# Minibinder design against bacterial translation initiation factor IF-3

Target sequence, IF-3: MNERIRVREIRVIDDTGQQLGIMPPPAALAIAKQKGLDLVEISPTAVPPVCRIMDFGKYQYQEQKRTREAKKHQKVILVKEIKFRPKVDEHDYQFKKKHIERFLEEGDKVKATIFFRGREMAHPEIGRRILERLVQDLVEVAVAESMPRMEGNQMHTILSRKPQGGGGKSKAAPAAASATTK

Starting binder sequence: QEVRGLIEFFFKDLPEPLREAAIAALPEDERRLVEEARSAGIDSLSPEELRQIDEIIMRYFFRHGRVRRTRSQ

In silico complex, binder last:
Amino acid sequence: MNERIRVREIRVIDDTGQQLGIMPPPAALAIAKQKGLDLVEISPTAVPPVCRIMDFGKYQYQEQKRTREAKKHQKVILVKEIKFRPKVDEHDYQFKKKHIERFLEEGDKVKATIFFRGREMAHPEIGRRILERLVQDLVEVAVAESMPRMEGNQMHTILSRKPQGGGGKSKAAPAAASATTK
Amino acid sequence: QEVRGLIEFFFKDLPEPLREAAIAALPEDERRLVEEARSAGIDSLSPEELRQIDEIIMRYFFRHGRVRRTRSQ
């Protein structure tokens, strides 16, 4: 590096977050060296550019560690499958609905599937009614990601946990999900 | 003790379109904190709040900017 002052000056923030003022880069480098730290360019497009004196290696390590810890605590979302027959009785329906509620509470998604056999395939509306009932029965805790779809001898929909909290202004999912089942 | 330099740059010197883009890119919890700090004013923030905002802004530049070490050699 030339000892001559470059054309540009920089704004320097020290390791405690205080501004040291505007100075030529060689002066800022000298300060960083005296402290055993780095001169780190934060915003090169500012006028003057903004730099910070800090232990950049330590910062990088801490950020990598923080990201690793966040991923370690990240929940794995599974898709659980719950199967129904077109002629499911009320007891079996309620039993399976309770399992679906439990899976959703745990943060998992649920694939609710109707399995048709033989003549039952001529009456897809029976299965659709079960899935529509299920979506409506769970409207307070779940949203359907899609309308029921027939694929081969199966009809399914995927349920996910309804978003919690009051930030629903960008997400009117409960009403929309209910509408799509009609 | 007063972690204000980067915060002052971010709110006062960064061009508004870039500031708004940065705030919009933050995770919701961090965005809320930064917007509350902007609304309340930097002078009303406690030392811990200032440190928190500084960390959020520094992390943004680290993730999205060209933060790099200038060689001391």

All structures here are computed, and the effects on binding are estimates that no experiment has tested.

## 1. Thr70→Phe and Ser72→Ala

With Thr70→Phe and Ser72→Ala in the binder's C-terminal loop, the modelled interaction gets stronger, and this candidate becomes the parent sequence. Thr70 offers only a backbone hydrogen bond to target Leu39. Phe70 keeps it and lays its ring against target Pro25, Leu39, Glu41 and Cys51, while Ala72 merely grazes target Leu29. Covering this largely nonpolar patch probably explains the gain, though neither substitution is tested alone.

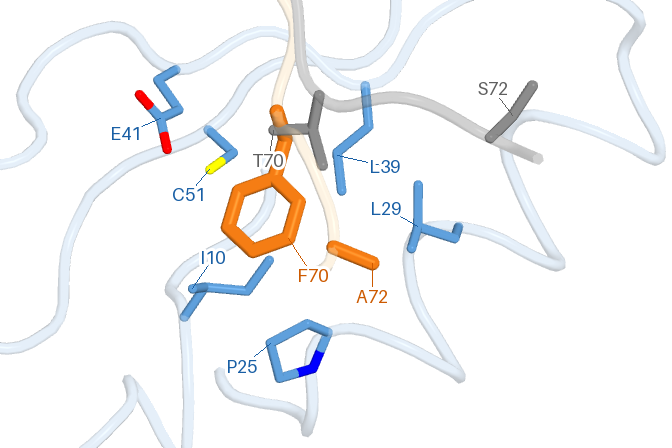
Thr70→Phe and Ser72→Ala near target Pro25, Leu29, Leu39, Glu41 and Cys51, with old side chains gray, new ones orange and target residues blue. These views use one predicted model apiece and draw its polar contacts as dashes; only those that persist from model to model count as bonds in the text.

## 2. Asp54→Glu and Arg68→Lys

The candidate carrying Asp54→Glu in helix 4 and Arg68→Lys in the C-terminal loop badly underperforms in silico and is dropped. In the parent sequence, Asp54 forms a salt bridge with target Arg52, and Arg68 holds target Glu41 through a salt bridge and a backbone hydrogen bond. Both substitutions preserve charge, yet the candidate cannot be placed reliably on the target, so there are no new contacts to interpret.

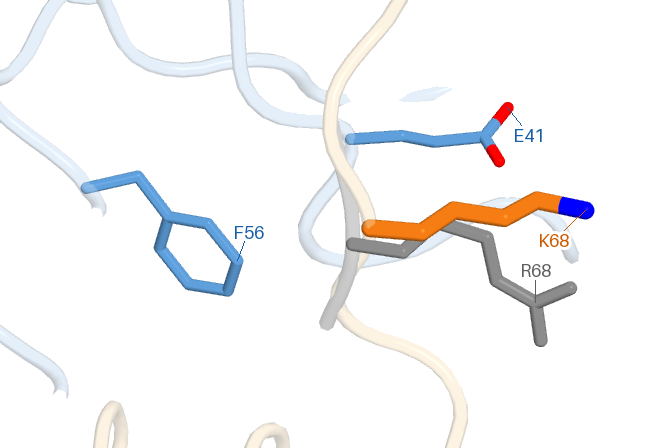
Arg68→Lys with target Glu41 and Phe56.

## 3. Val3→Pro and Phe9→Trp

Combining Val3→Pro in the N-terminal loop with Phe9→Trp in helix 1 strengthens the modelled interaction, and both are carried forward. Pro3, like valine, only brushes target Thr16 and Gly17. Trp9 retains phenylalanine's contacts with target Ser43 and Val50 and trades Ala46 for Arg11. A broad indole ring suits an arginine neighbor, and proline may stiffen the approach to the helix, so either could contribute.

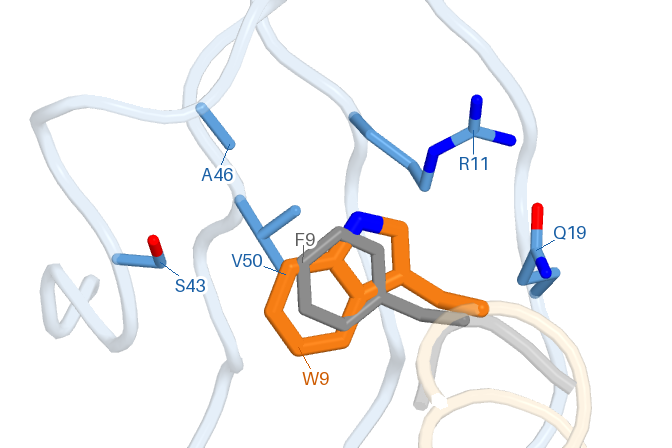
Phe9→Trp among target Arg11, Ser43, Ala46 and Val50.

## 4. Arg4→Gln and Arg68→Leu

Arg4→Gln in helix 1, together with Arg68→Leu, makes the modelled interaction much weaker, so the parent sequence stays. Position 4 loses its backbone hydrogen bond to target Gly17. Leu68 keeps the backbone bond to target Glu41 and rests against it, but cannot form a salt bridge. Binder Val67 and Phe70 also lose target Ile42 and Pro25, respectively. Despite new contacts elsewhere, both ends of the binder appear less well seated.

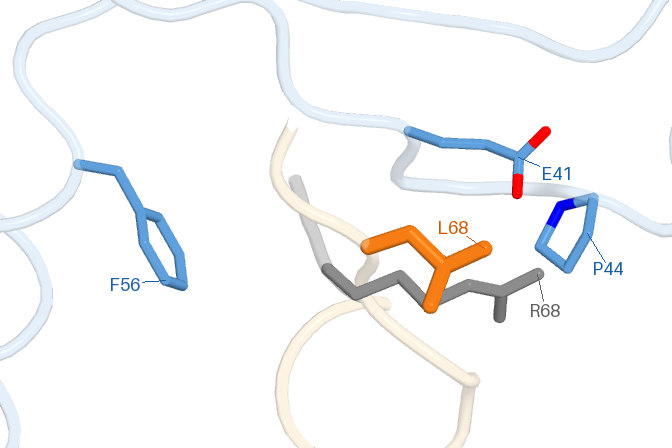
Arg68→Leu beside target Glu41, Pro44 and Phe56.

## 5. Leu6→Gln

On its own, Leu6→Gln in helix 1 sharply weakens the modelled interaction and is discarded. Leu6 lies against target Ile13. Gln6 still does and adds a hydrogen bond to target Arg52, while a salt bridge between binder Arg63 and target Glu63 disappears. The likely problem is a polar amide in a hydrophobic spot, where the new bond may not repay the cost of shedding water.

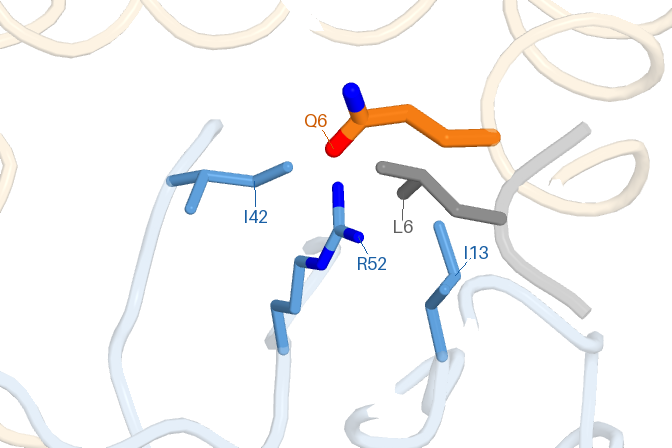
Leu6→Gln near target Ile13, Ile42 and Arg52.

## 6. Gly5→Ala and Arg69→Pro

Gly5→Ala in helix 1 and Arg69→Pro in the C-terminal loop leave the modelled interaction about unchanged, and neither is kept. Ala5 preserves the backbone bond to target Gly17 and exchanges a hydrogen bond to Gln19 for close contact with Ile13, Gln18 and Gln19. Pro69 stays against target Phe56 but gives up arginine's salt bridge to Asp38. That bridge may be dispensable, or its loss may be offset.

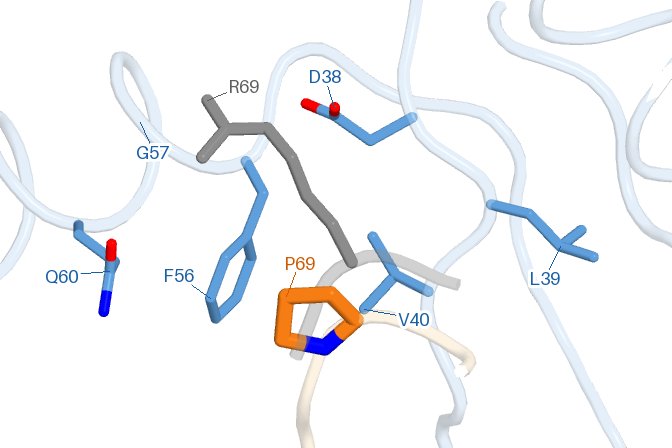
Arg69→Pro near target Asp38, Leu39, Val40 and Phe56.

## 7. Pro3→Gly

Pro3→Gly performs on a par with the parent sequence in silico, so proline remains. Glycine replaces light contact with target Thr16 and Gly17 with a backbone hydrogen bond to Thr16, and the bridge from binder Arg63 to target Glu63 is lost. Position 3 apparently has no strict need for proline's rigidity.

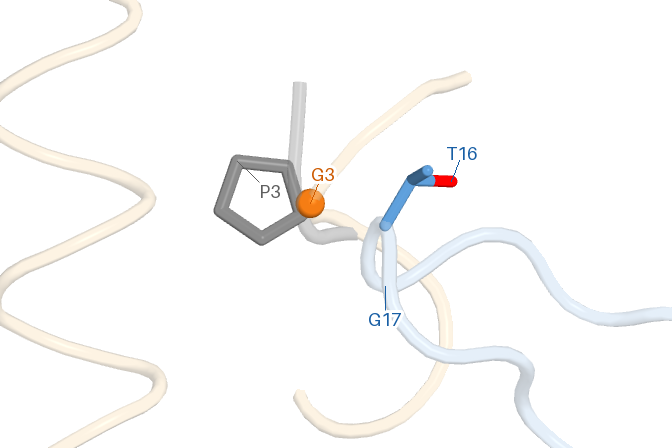
Pro3→Gly beside target Thr16 and Gly17.

## 8. Glu2→Gly

The candidate with Glu2→Gly, in the N-terminal loop, outperforms the parent sequence in silico and replaces it. Glu2 only skims target Thr16 and Gly17, and Gly2 makes no lasting contact. However, binder Pro3 now settles against target Gly17. Removing a charged side chain may let the loop lie closer, although the contacts offer only this indirect explanation.

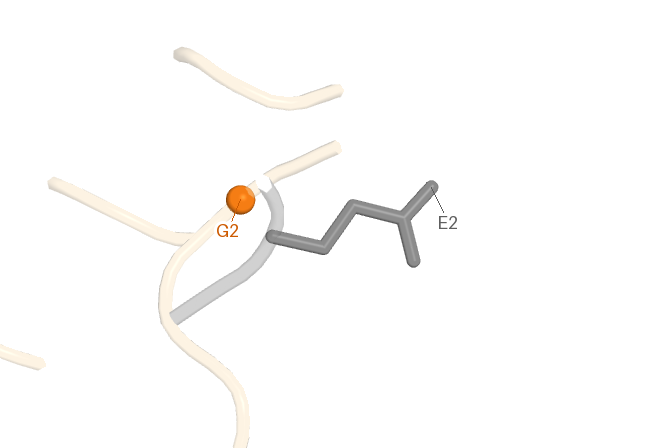
Glu2→Gly, with no target residue near enough to be drawn.

## 9. Gly5→Ala and Asp29→Tyr

The modelled interaction holds steady when Gly5→Ala is paired with Asp29→Tyr in helix 3, and the parent sequence is retained. Ala5 again touches target Ile13, Gln18 and Gln19 in place of the hydrogen bond to Gln19, which looks like an even trade. Neither residue at position 29 engages the target consistently.

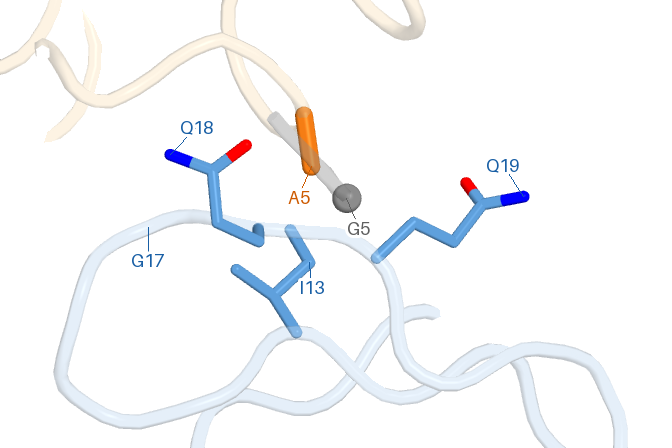
Gly5→Ala among target Ile13, Gly17, Gln18 and Gln19.

## 10. Phe62→Leu

With Phe62→Leu in helix 4, the modelled interaction gets far weaker, and phenylalanine stays. Phe62 spans Phe56, Tyr59, Gln60 and Glu63 on a target helix, whereas leucine reaches only Phe56 and Tyr59. Some contacts form elsewhere, but binder Met58 and Val67 lose target Ile42, and Phe70 loses target Pro25. A flat aromatic ring seems to fill this site and steady the surrounding interface in a way that branched leucine cannot.

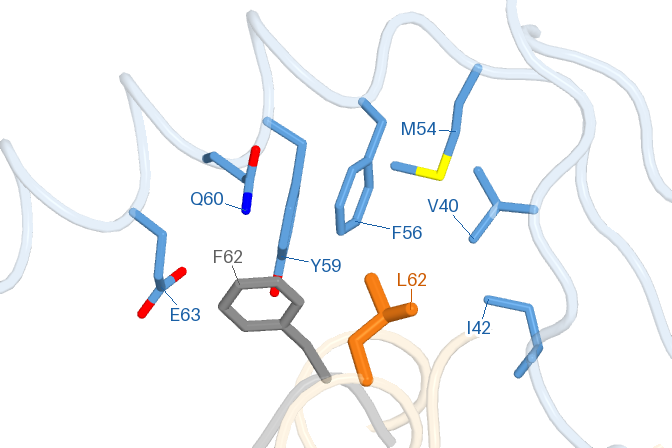
Phe62→Leu against target Phe56, Tyr59, Gln60 and Glu63.

## 11. Gly5→Ala and Ala72→Ser

Gly5→Ala with Ala72→Ser makes no appreciable difference in silico and is not adopted. Ala5 repeats its earlier exchange of contacts. Ser72 grazes target Leu29, as alanine does, and also Glu3. Since restoring serine has no apparent cost here, Phe70 is the likelier source of the gain in candidate 1.

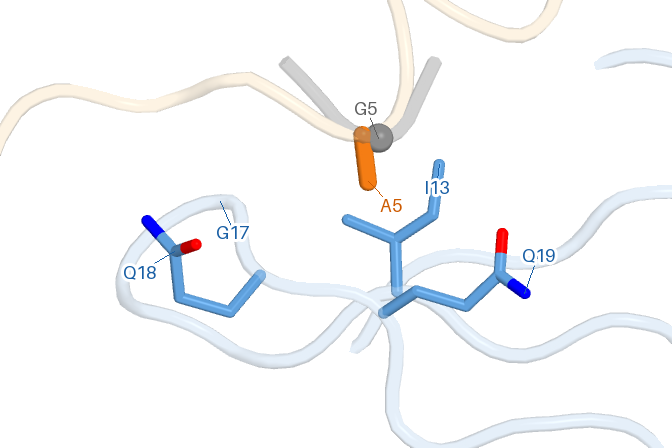
Gly5→Ala next to target Ile13, Gly17, Gln18 and Gln19.

## 12. Phe62→Tyr and Ala72→Ser

A candidate bearing Phe62→Tyr and Ala72→Ser roughly matches the parent sequence in silico without displacing it. Tyr62 covers target Phe56, Tyr59, Gln60 and Glu63 just as phenylalanine does, and Ser72 stays in light contact with target Leu29. Set beside the leucine result, this suggests that the ring matters and an added hydroxyl is tolerated.

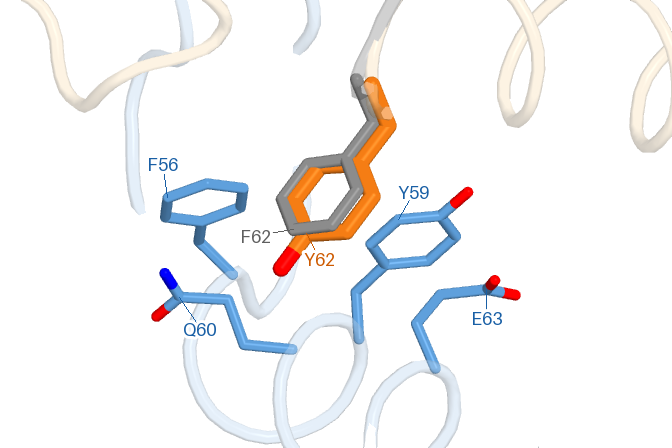
Phe62→Tyr against target Phe56, Tyr59, Gln60 and Glu63.

## 13. Met58→Phe and Arg68→Asn

Introducing Met58→Phe in helix 4 alongside Arg68→Asn greatly weakens the modelled interaction, and both are set aside. Phe58 adds target Arg52 to methionine's contacts with Ile42, Met54 and Tyr59. Asn68 keeps only the backbone bond to target Glu41. Binder Val67 parts from target Ile42, and Phe70 from target Pro25 and Leu29. The rigid ring at 58 or the short, neutral residue at 68 could be unseating the loop.

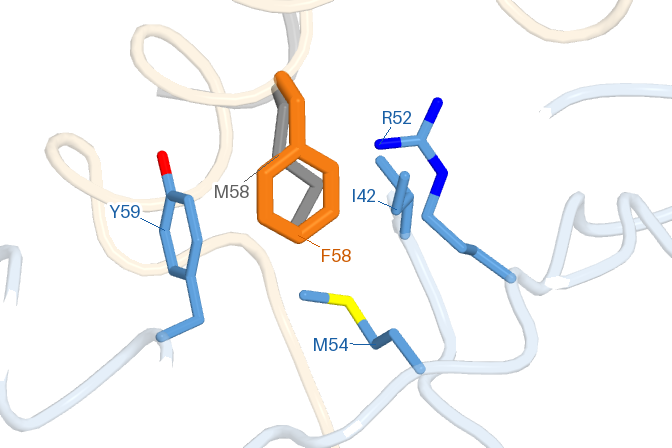
Met58→Phe among target Ile42, Arg52, Met54 and Tyr59.

## 14. Phe62→Tyr and Arg71→Val

Phe62→Tyr plus Arg71→Val in the C-terminal loop produces essentially no shift in the modelled interaction, leaving the parent sequence in place. Tyr62 once more reproduces phenylalanine's contacts along the target helix. Neither Arg71 nor Val71 has a persistent target partner, which probably explains the tolerance there.

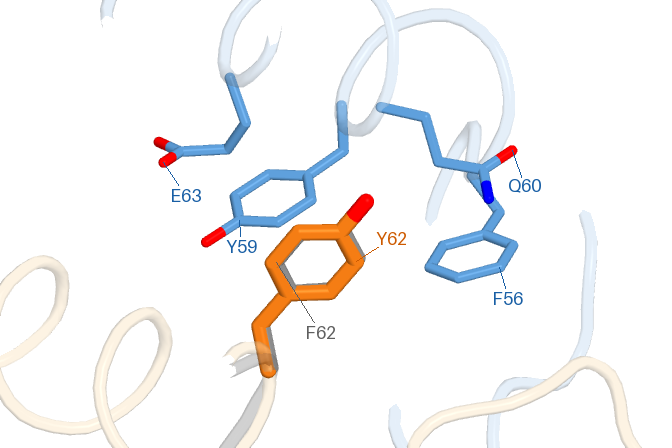
Phe62→Tyr beside target Phe56, Tyr59, Gln60 and Glu63.

## 15. Phe61→Asp and Phe70→Tyr

With Phe61→Asp in helix 4 and Phe70→Tyr, the candidate underperforms in silico by a wide margin and is not kept. Tyr70 preserves phenylalanine's contacts with target Pro25, Leu29, Leu39 and Glu41. Asp61 still touches target Ile42, but presents a charge to that hydrophobic residue, making it the likelier cause. Binder Leu6 also loses target Ile13, Phe62 loses target Phe56, and Arg59 loses its salt bridge to target Glu63.

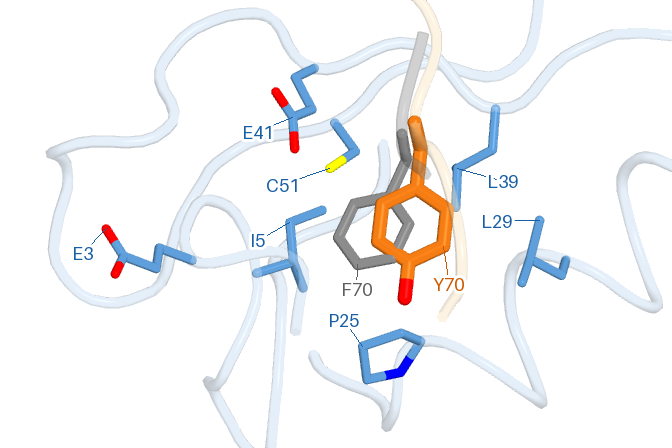
Phe70→Tyr near target Pro25, Leu29, Leu39 and Glu41.

## 16. Arg68→Lys and Phe70→Tyr

When Arg68→Lys accompanies Phe70→Tyr, the modelled interaction stays about level, and the parent sequence stands. Lys68 keeps the backbone bond to target Glu41 without the salt bridge, so that bridge appears nonessential. Tyr70 again mirrors phenylalanine. This tolerance points to Asp54→Glu in candidate 2 and Phe61→Asp in candidate 15 as the damaging substitutions, though neither is tested alone.

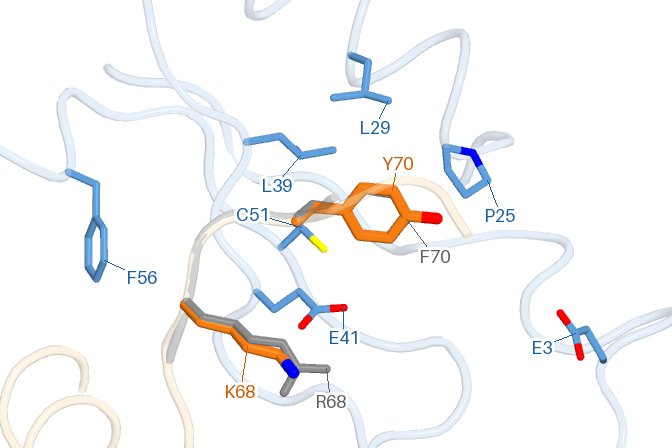
Arg68→Lys and Phe70→Tyr near target Pro25, Leu29, Leu39, Glu41 and Phe56.

## Final design and target preferences

Candidate 8 is the best overall, carrying Glu2→Gly, Val3→Pro, Phe9→Trp, Thr70→Phe and Ser72→Ala. It far outperforms the starting binder in silico, and its interface is predicted with confidence.

Final binder sequence: QGPRGLIEWFFKDLPEPLREAAIAALPEDERRLVEEARSAGIDSLSPEELRQIDEIIMRYFFRHGRVRRFRAQ

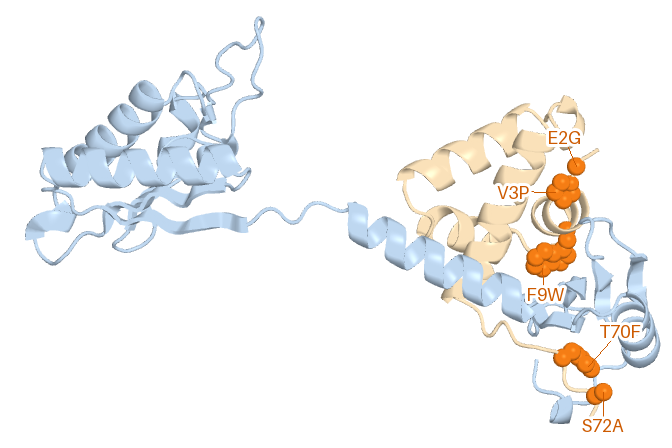
The final complex, with the target pale blue, the binder pale orange and side chains that differ from the start as orange spheres.

The predictions favor a binder that covers the target's nonpolar patches with well-fitted side chains. That means an aromatic ring at 62 against target Phe56 and Tyr59, and another at 70 over target Pro25 and Leu39, with Phe or Tyr serving at either. Leu6 suits target Ile13, Met58 and Phe61 cover target Ile42, and Trp9 fits beside target Arg11.

Backbone hydrogen bonds secure both ends, from binder positions 4 and 5 to target Gly17, and from 68 and 70 to target Glu41 and Leu39. The predictions also favor glycine over glutamate at 2 and, less certainly, Asp54 opposite target Arg52 and a long, basic residue at 68. Binder positions 3, 5, 29, 69, 71 and 72 appear more permissive.

The changes to avoid are a polar amide at 6, leucine in place of the ring at 62 and, probably, a charge at 61. An extra contact or hydrogen bond does not by itself improve predicted binding.